# Fitting a minibinder to a MarR family regulator

The surface covered by this minibinder was mostly helical, with a few loop residues between the helices. It mixed hydrophobic side chains with polar groups and several positive charges. It belonged to a MarR family winged helix-turn-helix transcriptional regulator from Actinomycetes, and the sequence used may be just one domain of that protein.

Target sequence: MSETTSLRLDDQLCFALYSASATIVRAYRPMLEKIGLTYPQFLVMVVLWEDDDISVGTLAERLDLPANGLAPVLDRLVKAGLVERHRDPSDRRVHRMRLTAAGRDLEFDGSRIAGAVACRTRLSTDAITELRSSIQQLTNAMHDDSPLPGAEPAPLNGTGV

Starting binder, 63 residues: MNLTRKELEYLVVNEPDMAVLHGVKPKNYREFFISFLRKEFSEEDYDKYYDEFMELFDEEINQ

Predicted structure:
């Protein structure tokens, strides 16, 4: 078949990821609304349900955000009575986040919602895991500052990013 | 489409939180939210709900 140098939208990996992310977040929205969480708040809660009482810096790192960018989301969670902020006893410059009883009590609902959204993807558990792993590998590879191997990049042909 | 007040209230909180995930600074949250509305809603629904959305947005952001 003849080659083409034309870029096509259906070949664009970035657009596919953008569209999938937006679609999945939209699926979470009505369910999270019922328990009073925004999607970013839900991600914070997921981290804390897994690993409670961690520094704001560790939390931000887990979410791939700068530490100071998370403050508005954390402030809303504190105001909602789901998490609380306290100083690290060993370093008072460090703020830590921990669940309140109300925040802990939402974990079952959070797990049920994640399961419901997973069902709506119509993908098997294995397919979801494989897809997530591939995307994580992409992110990790692009965070690597090592020099790229080989010669000058070639124009993409039917495989875009 | 007919959005309830509760649904409007949820979105005006959810989208500034989403702006955080996108690295948008607080001074740009309003533009981010308007862009979301233009993408999410038909022209008809955007026109119908815009004023109520922005009233609620301003209330939530200025607390």
């Amino acid at each position: 078949m003849s080659e083409t140098t034309s870029l096509r939208l259906d070949d664009q990996l970035c657009f596919a990821l953008y569209s999938a992310s937006a679609t999945i977040v939209r699926a979470y929205r009505p369910m999270l609304e019922k328990i009073g969480l925004t999607y970013p708040q839900f991600l914070v809660m997921v981290v804390l349900w897994e690993d409670d009482d961690i520094s704001v810096g560790t939390l931000a790192e887990r979410l791939d955000l700068p530490a100071n960018g998370l403050a508005p989301v954390l402030d809303r969670l504190v105001k909602a009575g789901l998490v609380e902020r306290h100083r690290d006893p060993s370093d008072r410059r460090v703020h830590r986040m921990r669940l309140t009883a109300a925040g802990r009590d939402l974990e079952f609902d959070g797990s049920r919602i994640a399961g419901a959204v997973a069902c709506r993807t119509r993908l098997s558990t294995d397919a979801i895991t494989e897809l997530r792993s591939s995307i994580q590998q992409l992110t990790n590879a692009m965070h690597d500052d090592s020099p790229l191997p080989g010669a000058e990049p070639a124009p993409l042909n039917g495989t875009g990013v | 489409m007919n959005l309830t007040r509760k649904e409007l209230e949820y979105l005006v909180v959810n989208e500034p939180d989403m702006a955080v995930l996108h690295g948008v600074k607080p001074k740009n949250y309003r533009e981010f939210f308007i862009s979301f509305l233009r993408k999410e809603f038909s022209e008809e629904d955007y026109d119908k709900y815009y004023d109520e959305f922005m009233e609620l947005f301003d209330e939530e952001i200025n607390q």

The binder laid its first helix across the target's Thr38, Tyr39 and Pro40, between Arg29 on one side and Val73 and Arg76 on the other. Every structure and every verdict on binding here came from computation, not experiment. A script chose the mutations, and each variant was compared with the template, meaning the best design up to that point.

## 1. F36Y

Phe36, in the binder's second helix, only grazed the target's Arg29. With tyrosine there, the design ranked lower. The calculation could not place this variant reliably, so the cost of the added hydroxyl had no visible explanation.

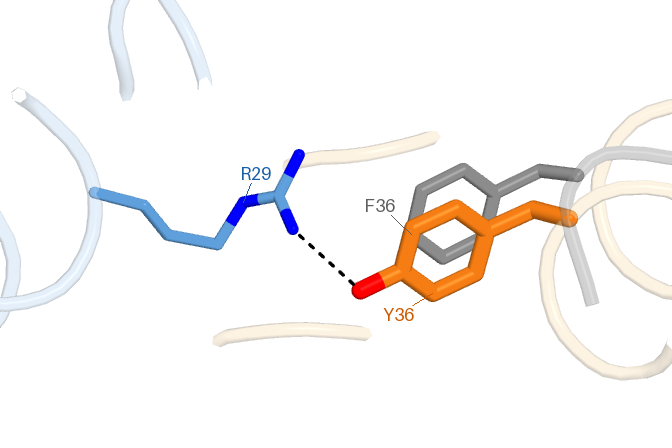
F36Y beside the target's Arg29, with the old side chain in gray, the new one in orange and target residues in blue. These views use one predicted model apiece and draw its polar contacts as dashes; the text goes by what most predictions agree on, which may be fewer bonds.

## 2. D17Q

Asp17, in the binder's first helix, hydrogen-bonded to the target's Thr38 and Gln41, lay against Thr38, Pro40 and Val73, and formed a salt bridge with Arg76. Glutamine was disfavored by the calculation, and no dependable binding mode emerged. Being longer and neutral, it probably could not reproduce that close polar network.

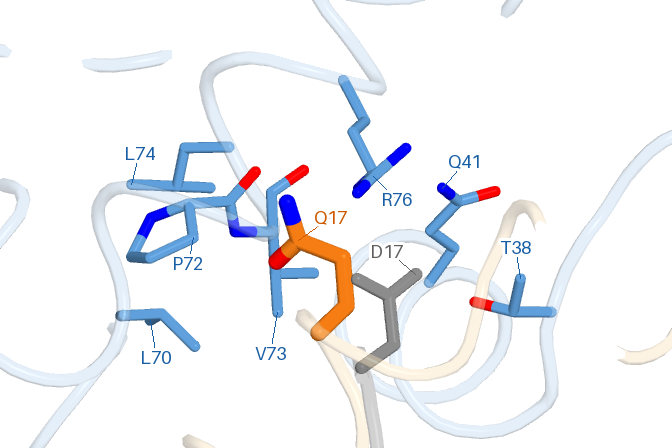
D17Q overlaid on the template's pose, with the target's Thr38, Gln41, Val73 and Arg76.

## 3. E7N/Y10W

Both mutations fell in the first helix. Glu7 brushed the target's Glu33, while Tyr10 rested on Arg29, Glu33, Leu37 and Thr38 and hydrogen-bonded to the Leu37 backbone. The pair was predicted to be harmful, and the binder's placement became uncertain. Tryptophan lacks the tyrosine hydroxyl and may have lost that backbone bond, though the asparagine could also have contributed.

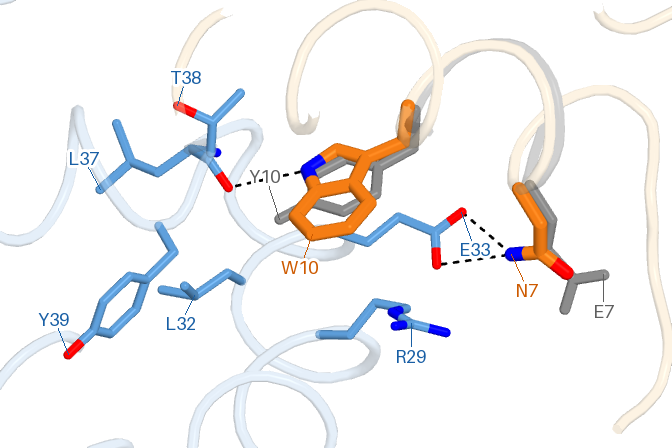
E7N/Y10W near the target's Arg29, Glu33, Leu37 and Thr38.

## 4. E7F/V20I

Here Glu7, at the edge of the target's Glu33, changed together with the binder's Val20, which leaned on the target's Val73. The variant ranked far lower, with no trustworthy model of the complex. Isoleucine might have crowded Val73, or phenylalanine might have suited its polar surroundings poorly, but the two effects could not be separated.

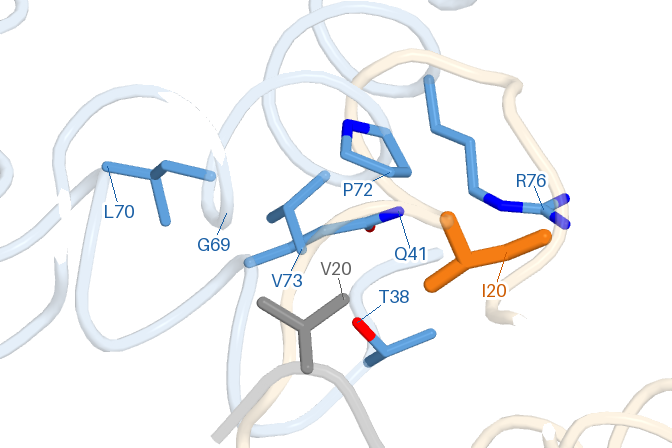
V20I overlaid on the template's pose, near the target's Gly69, Pro72 and Val73.

## 5. K39R

Lys39, in the binder's second helix, made marginal contact with the target's Tyr18. Arginine was predicted to be harmless but brought no clear gain, so the template stayed. It did form a hydrogen bond to Tyr18. Such a bond at the rim may be worth little, because water can satisfy the same groups.

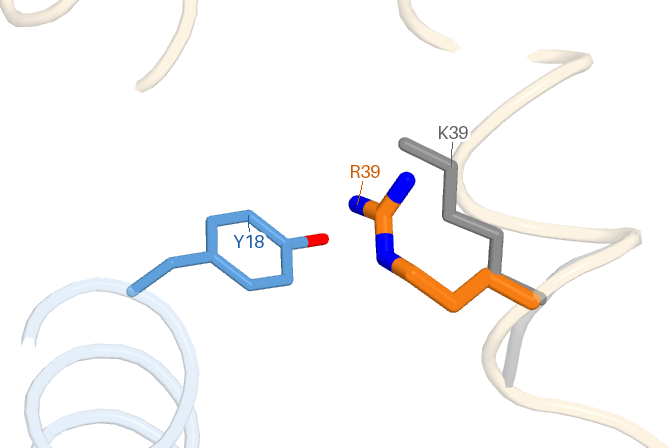
K39R next to the target's Tyr18.

## 6. Y29R/F36V

Two aromatic residues of the second helix were replaced: Tyr29, which skimmed the target's Pro72, and Phe36, which skimmed its Arg29. This combination ranked worse and could not be positioned with confidence. Such faint contacts hardly explained the loss, although either ring may have helped support the binder's own fold.

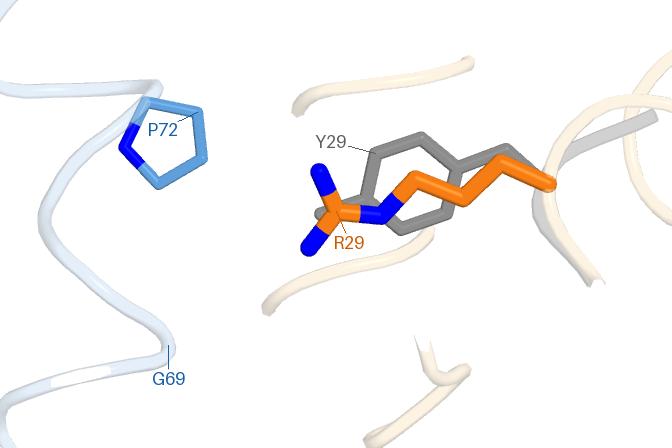
Y29R near the target's Gly69 and Pro72.

## 7. K39Q

The binder's Lys39, on the fringe of the target's Tyr18, next became glutamine. The ranking was essentially unchanged, and the template kept its lysine. Glutamine made the same light contact, suggesting that a positive charge was dispensable here.

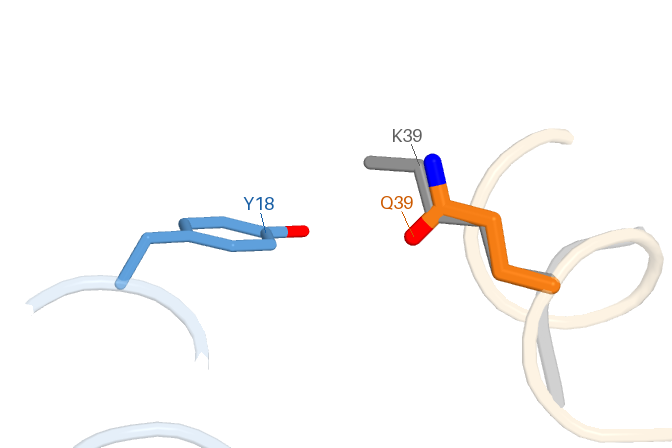
K39Q alongside the target's Tyr18.

## 8. D17E

This mutation kept the charge of the binder's Asp17 but lengthened the side chain that linked the target's Thr38, Gln41 and Arg76. The calculation strongly disfavored it and found no reliable arrangement of the two proteins. Charge alone was evidently not enough: one extra methylene probably pushed the carboxylate out of register with its partners.

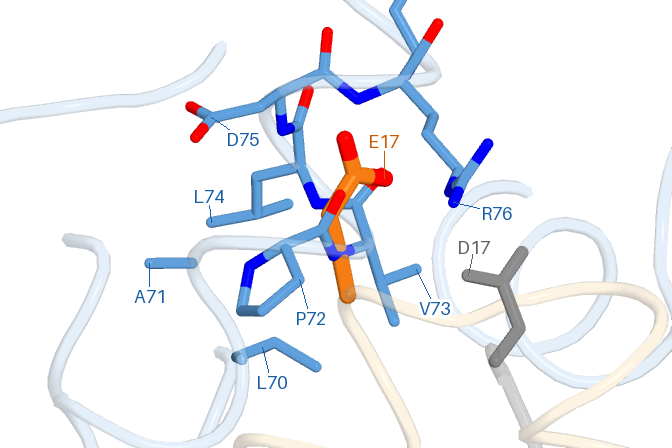
D17E overlaid on the template's pose, near the target's Leu70, Val73 and Arg76.

## 9. Y29M/F36W

The binder's Tyr29 and Phe36, in glancing contact with the target's Pro72 and Arg29 respectively, became methionine and tryptophan. The result ranked much worse, and its binding mode was unresolved. Packing within the binder may have suffered, but the contacts offered no answer.

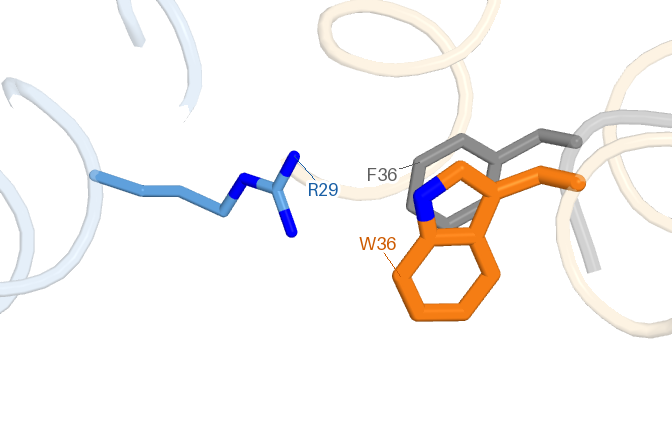
F36W overlaid on the template's pose, beside the target's Arg29.

## 10. P16L

Pro16 sat within the binder's first helix, just within reach of the target's Arg76. With leucine, the modelled interface improved greatly, and this variant became the template.

Leucine touched Arg76 just as lightly, so direct contact did not explain the gain. Proline lacks a backbone NH and tends to distort helices, whereas leucine forms them readily. The mutation may therefore have steadied the stretch carrying Asp17.

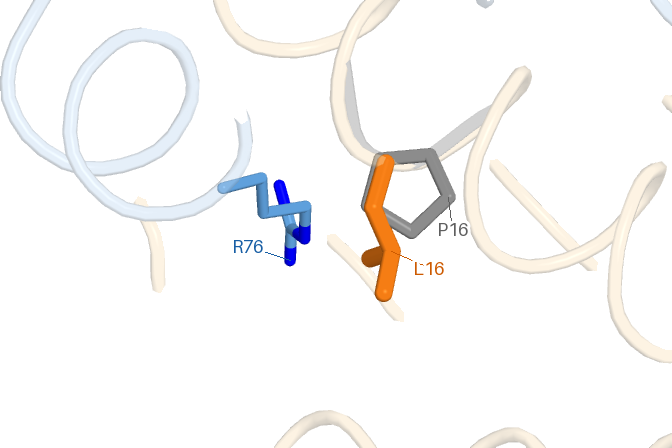
P16L near the target's Arg76.

## 11. K39N/E60Q

In the new template, the binder's Lys39 hydrogen-bonded to the target's Tyr18, and Glu60, in the third helix, formed a salt bridge with the target's Arg76. Replacing both was predicted to be harmful. Asn39 had no lasting contact with the target, and Gln60 only brushed Arg76. Since position 39 had tolerated other residues, the lost salt bridge was the likelier cause, though neither mutation was tested alone.

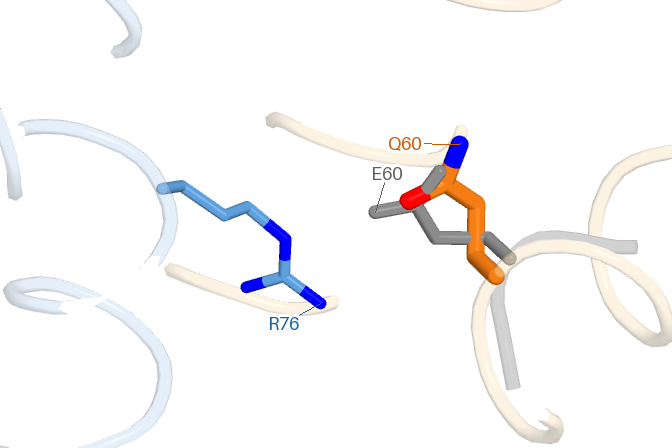
E60Q beside the target's Arg76.

## 12. Y10N/E40Q

The binder's Tyr10 lay against the target's Glu33, Leu37 and Thr38 and bonded to the Leu37 backbone. Glu40, in the second helix, formed salt bridges with the target's Arg26 and Arg29. When both changed, the modelled interface deteriorated sharply.

Asn10 touched and hydrogen-bonded to Glu33 alone, while Gln40 held no persistent contact. The binder's Leu11 also came away from Arg29, and its Val13 from Thr38. Losing both the ring and the charge probably loosened this whole side of the interface.

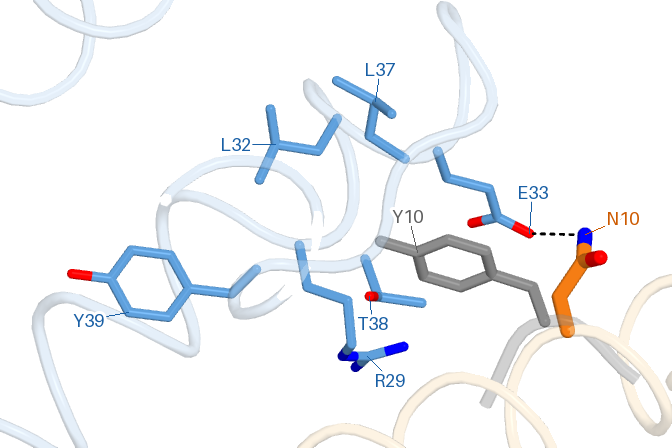
Y10N among the target's Arg29, Glu33, Leu37 and Thr38.

## 13. N14W/F36Q

Asn14, in the binder's first helix, touched the target's Arg29 and Thr38 and hydrogen-bonded to its Tyr39 backbone. The binder's Phe36 rested on Arg29 in this template. The double mutant ranked higher and became the template, carrying Leu16 forward.

Trp14 gave up the hydrogen bond but spread across the target's Val25, Arg29, Leu32, Thr38 and Tyr39, while Gln36 made no consistent contact. The binder's Tyr10 gained a bond to the Glu33 backbone and left Thr38. Its Val20 lost contact with Pro72, and its Lys39 lost the bond to Tyr18. Burying a large ring on this partly hydrophobic patch plausibly outweighed the losses, but the glutamine may have shared the credit.

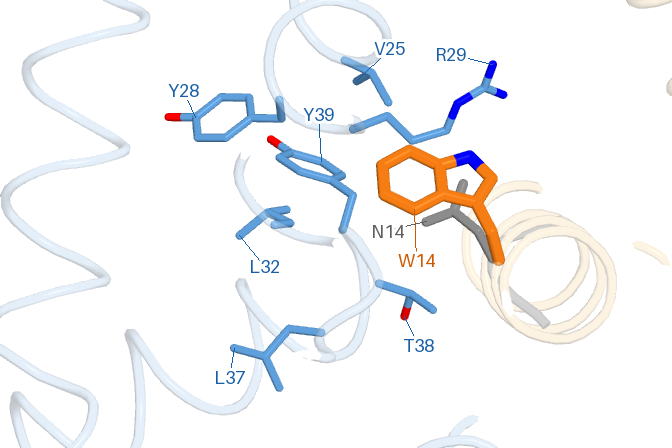
N14W among the target's Val25, Arg29, Leu32, Thr38 and Tyr39.

## 14. D17R

The binder's Asp17, still bonded to the target's Thr38, Gln41 and Arg76, had its charge reversed. Arginine ranked far lower and yielded no credible pose. It would bring bulk and positive charge close to Arg76. Together with the glutamine and glutamate results, this suggested a site that needed a short, acidic side chain.

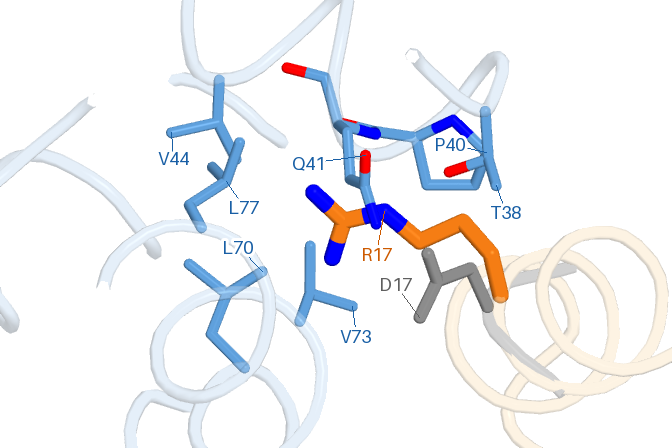
D17R overlaid on the template's pose, near the target's Thr38, Pro40, Gln41 and Val73.

## 15. L16T/Q63W

The binder's Leu16 grazed the target's Arg76, and its terminal Gln63 hydrogen-bonded to the target's Lys79. This pair of mutations was predicted to be very harmful. Thr16 actually made fuller contact with Arg76, but Trp63 found no stable partner. Threonine's weaker helix preference, the lost Lys79 bond, or both could have been responsible.

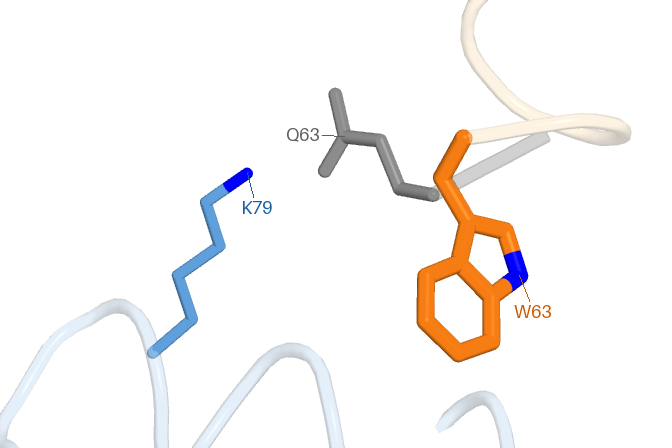
Q63W near the target's Lys79.

## 16. L21A

Leu21, in the binder's first helix, nestled against the target's Tyr39, Pro40 and Leu43. Trimming it to alanine made the design rank much worse. Ala21 reached only Pro40, and the binder's Met18 lost contact with Tyr39. The small side chain probably left a hydrophobic patch uncovered and its neighbor less well supported.

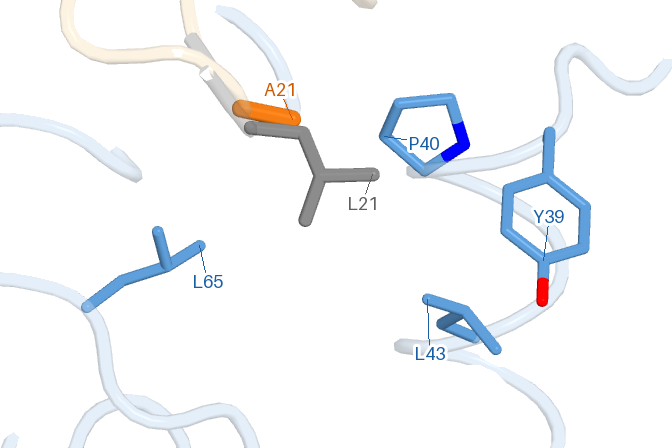
L21A with the target's Tyr39, Pro40, Leu43 and Leu65.

## 17. Y10M/V13F

The binder's Tyr10 lay against the target's Glu33 and Leu37, hydrogen-bonding to both backbones, while its Val13 sat on Thr38. Methionine and phenylalanine together were heavily disfavored by the calculation.

Met10 touched the target's Glu33, Gly36, Leu37 and Thr38 without those hydrogen bonds, and Phe13 met Arg76 instead of Thr38. Elsewhere, the binder's Glu15 gained a salt bridge to Arg29, Val20 reached Gly69, and Trp14 traded Val25 for Glu33, while Leu11 left Arg29. The helix seemed to have shifted, with the new contacts failing to make up for the old ones.

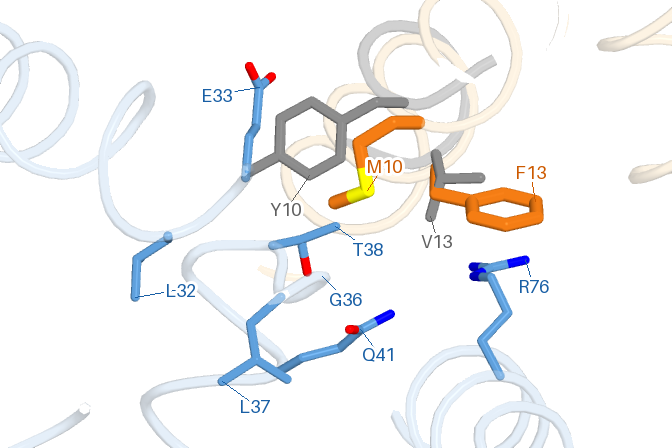
Y10M/V13F near the target's Glu33, Leu37, Thr38 and Arg76.

## What this target wants

The best design was variant 13, carrying N14W/P16L/F36Q. It ranked far higher than the start, and its interface was predicted with confidence.

Final binder: MNLTRKELEYLVVWELDMAVLHGVKPKNYREFFISQLRKEFSEEDYDKYYDEFMELFDEEINQ

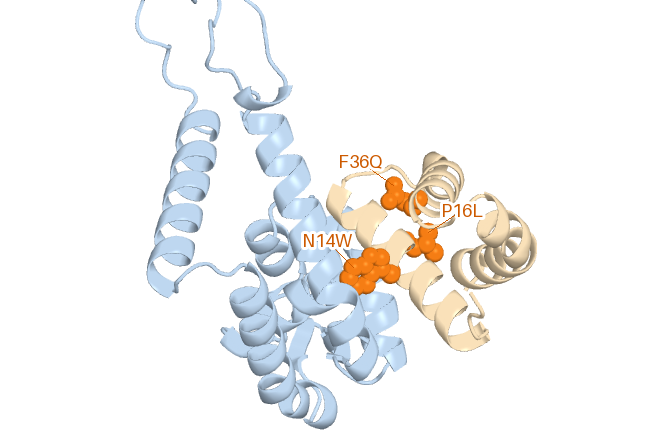
The whole final complex, with the target in pale blue, the binder in pale orange and the side chains that differ from the start as orange spheres.

The predictions favored an interface carried by the binder's first helix. The clearest single-mutation evidence was for a short acid at position 17, facing the target's Thr38, Gln41 and Arg76; a substantial hydrophobic residue at 21, covering Tyr39, Pro40 and Leu43; and helix-friendly leucine in place of proline at 16. Paired mutations gave less certain support to tryptophan at 14, with glutamine at 36, and to tyrosine at 10, whose hydroxyl can reach the target's backbone.

Around that core, the calculations favored keeping the binder's Glu40 and Glu60 opposite the target's arginines, and Gln63 by Lys79, though none was tested alone. Binder position 39 accepted lysine, arginine or glutamine. The changes to avoid, by these predictions, were lengthening Asp17 or altering its charge, shrinking Leu21, and probably giving up Tyr10's backbone hydrogen bonds, even in exchange for broader contact.